Mutating a minibinder against a small ubiquitin-like protein

The target, a eukaryotic small ubiquitin-like protein: MENTKEEPGVNGEAPVKDEHINLKVKNQGGGEVFFKIKRSTPLKKLMEAYCQRQGLNYASCRFLFDGVRVKEDATPNQLGMENEDVLDCALMQTGGSF

The starting binder, 73 residues long: SPPDPDKITEEQLDRIIALLNKEMGKDFRAEYEKFKAEKGSKDPRNDFVFYLMDKHEDKMLKIQAEVFKYPNQ

The site centers on the target's strand from Glu32 to Lys38, flanked by His20 and Asn22 and by a helix bearing Lys45 and Arg53. The binder meets it with its third and fourth helices and terminal loops. All structures and binding changes here are computed predictions, unconfirmed by measurement. Each step mutates the template, meaning the best binder so far.

Does Leu61Lys make the binder stick better?

Result: No, predicted binding is far worse. Leu61, in the binder's fourth helix, rests against target Lys45, and the variant cannot be placed reliably. Setting one positive charge beside another probably causes repulsion.

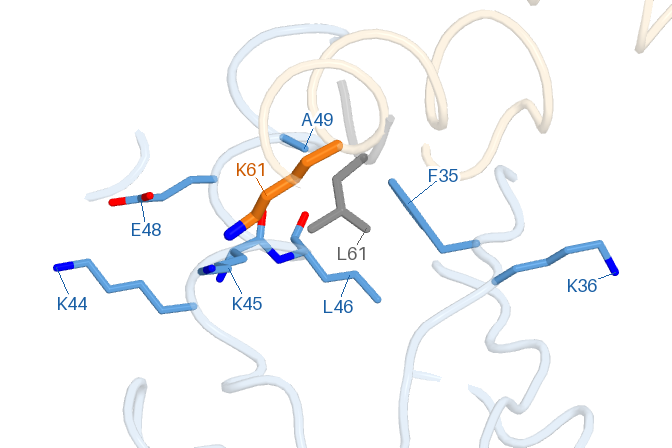
Leu61Lys overlaid on the earlier pose near target Lys45 and Leu46, with the old side chain gray, the new orange and target residues blue. Each close-up shows one of several predicted models, with close polar atoms joined by dashes; the discussion ignores those that don't recur across predictions.

Does Val49Asp/Phe50Tyr/Met53Arg/Glu66Gln enhance affinity over the template?

Result: No, predicted affinity is diminished. The first three mutations make the third helix more polar near target His20 and Lys36, while the last removes a charge paired with target Arg53. Either could hurt, but no dependable structure emerges, and the effects cannot be separated.

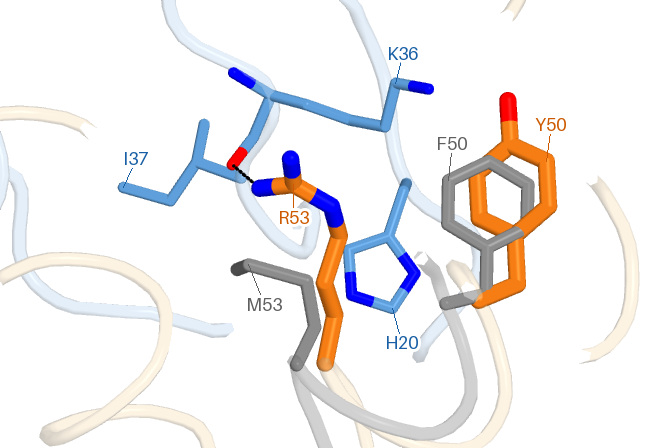
Met53Arg and Phe50Tyr near target His20, Lys36 and Ile37.

Where does Phe50Asn stand relative to the template?

Result: Level in predicted binding, so it is not kept. Asparagine still touches target His20 but leaves target Lys36, which also loses binder Ile8 and gains a salt bridge to binder Asp6. These changes may cancel.

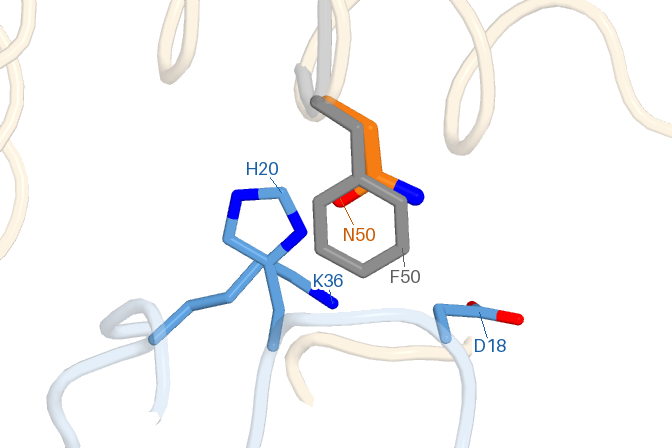
Phe50Asn near target Asp18, His20 and Lys36.

Does Lys69Ala tighten binding?

Result: Yes, predicted binding improves, and this becomes the template. The binder's loop lysine lies against target Val33, which alanine only grazes, and binder Asn72 gains a hydrogen bond to the target's Gly29 backbone. Shedding a positive charge near target Arg53 may also help.

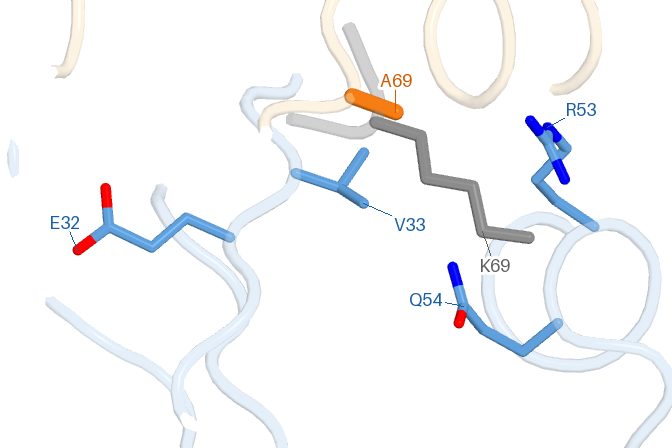
Lys69Ala near target Glu32, Val33 and Arg53.

Is affinity enhanced by Phe68Val?

Result: No, computed affinity falls sharply. Phe68, ending the binder's fourth helix, both presses against target Phe34 and shares a backbone hydrogen bond with it. The variant finds no convincing placement, perhaps because short, branched valine cannot replace the ring.

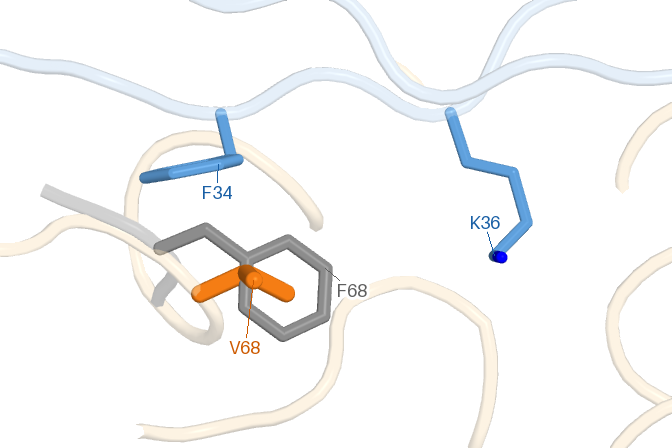
Phe68Val near target Phe34 and Lys36.

Where does Leu61Phe stand?

Result: Ahead in predicted binding, and it is carried forward. Leucine leans on target Lys45, whereas the ring also reaches target Phe35, Ile37, Thr41 and Leu46. It seems to fill the largely nonpolar groove between strand and helix more fully, although neighboring contacts shift too.

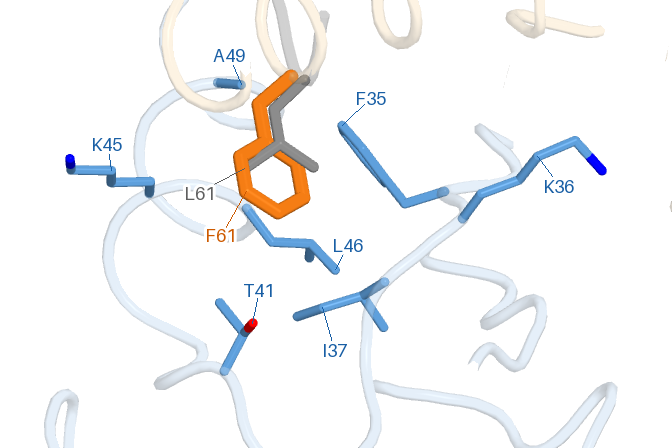
Leu61Phe among target Phe35, Ile37, Thr41, Lys45 and Leu46.

Does Asp6Glu/Ile8Val/Met53Leu/Gln64Arg help the binder hold on?

Result: No, modelled binding is much worse, with no reliable arrangement of the complex. In the template, binder Asp6 hydrogen bonds to target Asn22, and binder Ile8 and, faintly, Met53 touch target Lys36. Binder Gln64 lies against target Phe35 and hydrogen bonds to the target's Lys36 backbone. A longer, positive arginine may fit badly there, but it is not tested alone.

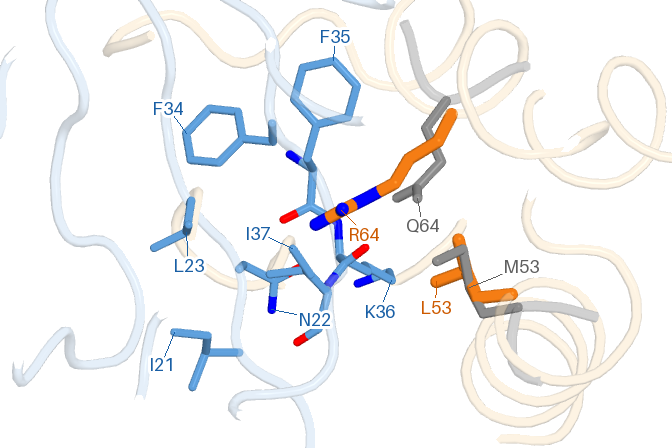
Gln64Arg and Met53Leu overlaid on the earlier pose near target Phe35, Lys36 and Ile37.

Does Lys42Glu raise affinity?

Result: No, predicted affinity is comparable, and the template stays. Neither residue makes lasting contact with the target from this binder loop, which probably explains why reversing the charge matters little.

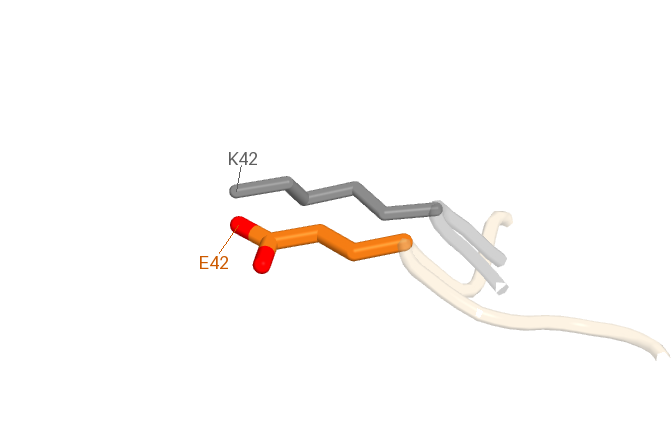
Lys42Glu, with no target residue close enough to draw.

How does Ala65Gln compare with the template?

Result: Far behind in predicted binding. Ala65, in the binder's fourth helix, nestles against target Phe35, Ala49 and Arg53. Glutamine keeps these neighbors, reaches target Val33 and hydrogen bonds to the target's Ala49 backbone. However, the binder's backbone hydrogen bond to target Arg53 disappears, and binder Asp54 nears the like-charged target Glu19. The extra bulk may push the binder out of position.

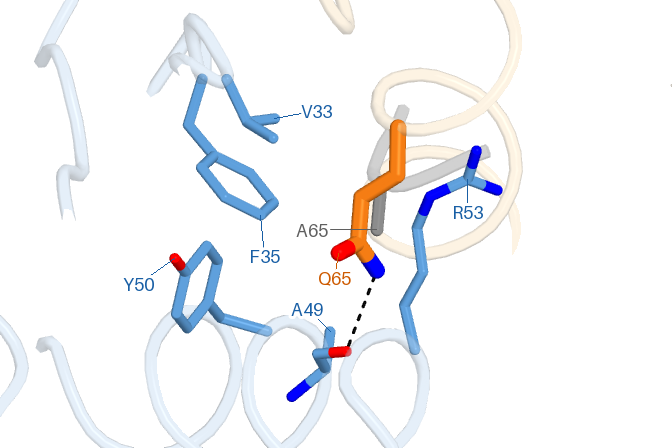
Ala65Gln among target Val33, Phe35, Ala49 and Arg53.

Does Pro3Trp make the binder stick better?

Result: No, predicted binding stays roughly where it was, so proline remains. Tryptophan reaches from a previously unengaged loop position to target Phe34, while binder Asn72 leaves target Gly30. An added contact need not bring a net gain.

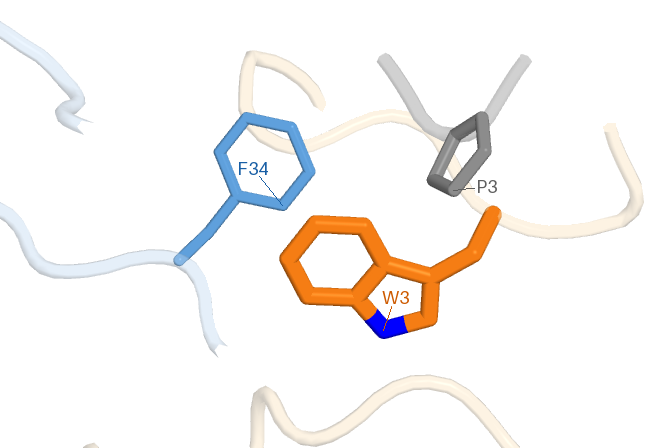
Pro3Trp beside target Phe34, with the old binder overlaid on the new pose.

Does Asp54Tyr/Glu57Asp/Phe68Tyr/Asn72Val show enhanced affinity?

Result: No, expected affinity is greatly diminished, and the binder's placement is uncertain. In order, the mutations remove a salt bridge to target Lys38, shorten a residue grazing target Thr41, add a hydroxyl to the ring against target Phe34, and replace a residue touching target Gly30. None can be blamed individually.

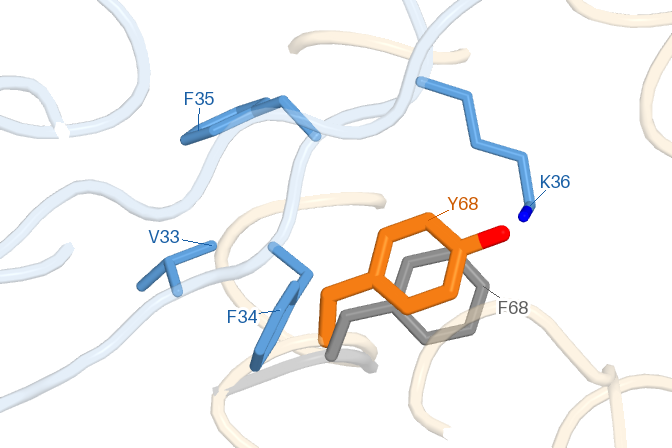
Phe68Tyr overlaid on the earlier pose near target Phe34 and Lys36.

Where does Ile8Val stand on its own?

Result: Ahead in predicted binding, and it joins the template. The smaller loop residue only brushes target Lys36, which gains a hydrogen bond from binder Asn46. Trimming may give that lysine room to settle. Ile8Val also belongs to the unfavorable group containing Gln64Arg, so a group's outcome can hide a useful mutation.

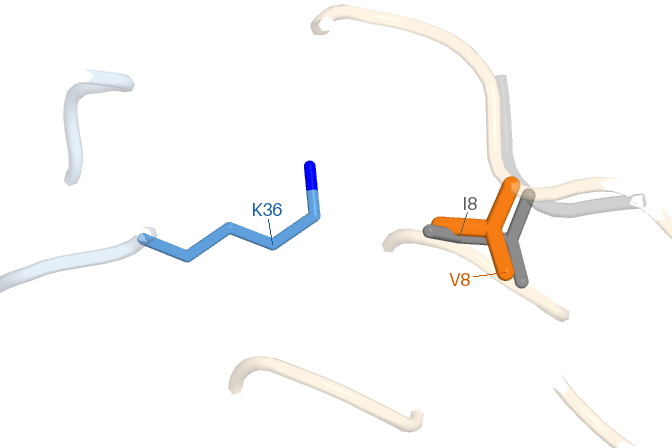
Ile8Val beside target Lys36.

Does Asp6Phe/Leu13Ile/Lys22Ala/Met24Val strengthen binding?

Result: Yes, modelled binding improves, and all four are kept. Binder Asp6 hydrogen bonds to target Asn22 and Asn83 but sits near the negative target Glu84. Phenylalanine instead lies across target Asn22, Phe34 and Glu84, and its backbone takes over binder Pro5's hydrogen bond to target Lys36. Trading repulsion for packing is a plausible cause, though the other mutations, in the first helix away from the interface, may contribute.

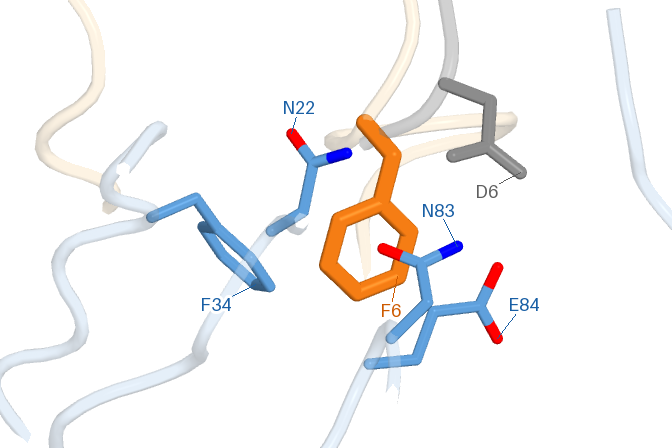
Asp6Phe near target Asn22, Phe34, Asn83 and Glu84.

Is affinity higher with Lys7His?

Result: No, computed affinity is comparable, and lysine stays. Although its neighbors in the binder loop touch the target, this position makes no persistent contact with either side chain.

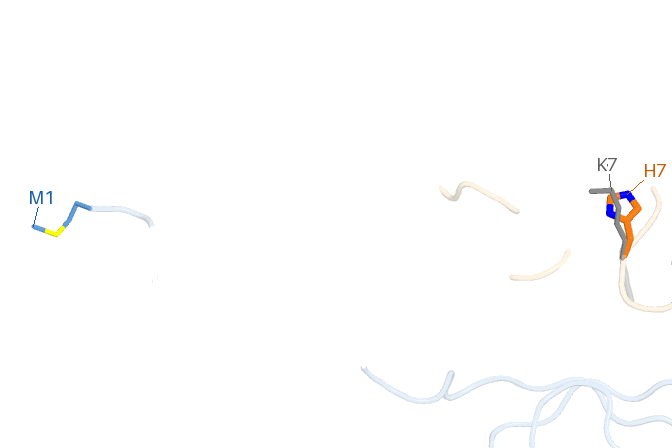
Lys7His with target Met1.

Where does the reversal Phe61Leu stand?

Result: Level in predicted binding, so the template keeps phenylalanine. Leucine gives up target Ile37 and Thr41 but holds target Phe35, Lys45 and Leu46, a broader fit than it has in the starting design. The ring's advantage apparently depends on the rest of the binder.

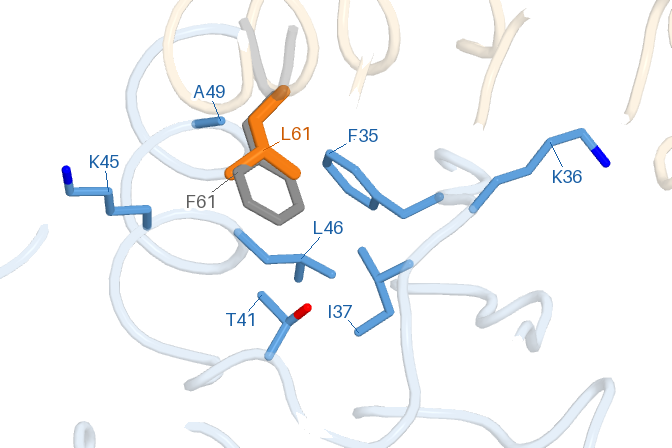
Phe61Leu among target Phe35, Ile37, Thr41, Lys45 and Leu46.

Does Asn72His improve the binder's grip?

Result: No, predicted binding is about the same, and asparagine stays. Histidine loses the tail's contact with target Gly30, suggesting that this contact contributes little.

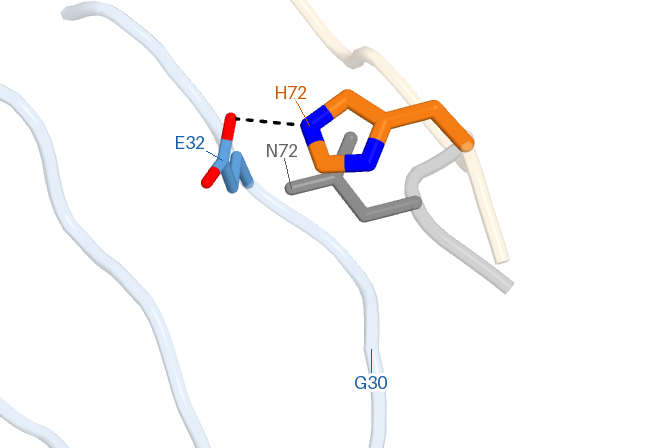
Asn72His near target Gly30 and Glu32.

The best design overall carries Asp6Phe/Ile8Val/Leu13Ile/Lys22Ala/Met24Val/Leu61Phe/Lys69Ala. It is predicted to bind far better than the start, with a confidently modelled interface.

Its sequence: SPPDPFKVTEEQIDRIIALLNAEVGKDFRAEYEKFKAEKGSKDPRNDFVFYLMDKHEDKMFKIQAEVFAYPNQ

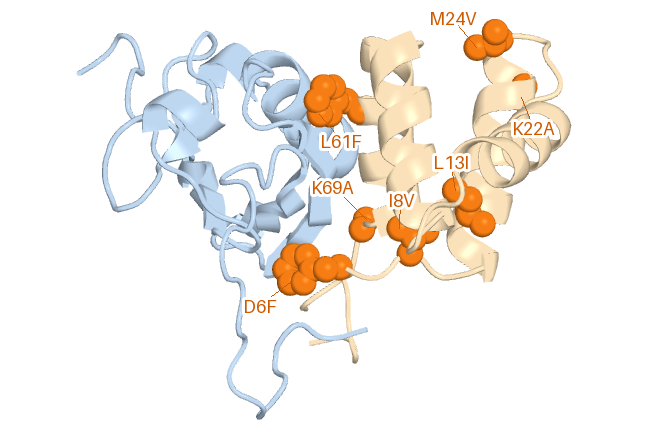
The final complex, with the target pale blue, the binder pale orange and side chains that differ from the start as orange spheres.

What, then, does this target want? The predictions favor a binder whose fourth helix offers a sizable hydrophobic residue at 61, either phenylalanine or, in the final setting, leucine. They favor small alanine at 65, phenylalanine at 68 against target Phe34, and alanine over lysine at 69. In the opening loop they prefer valine at 8 and possibly phenylalanine at 6, which is tested only in company.

Around these positions, the modelled binder hydrogen bonds to the target strand's backbone through its own Gln64, Phe68 and Tyr70. Its acidic residues meet the target's basic ones: Asp54 with Lys38, Glu57 and Asp58 with Lys45, and Glu66 with Arg53, though no step isolates these salt bridges. The single mutations tried at binder positions 3, 7, 42, 50 and 72 change little. The predictions argue most clearly against lysine at 61, the added bulk of glutamine at 65, and trading the ring at 68 for valine.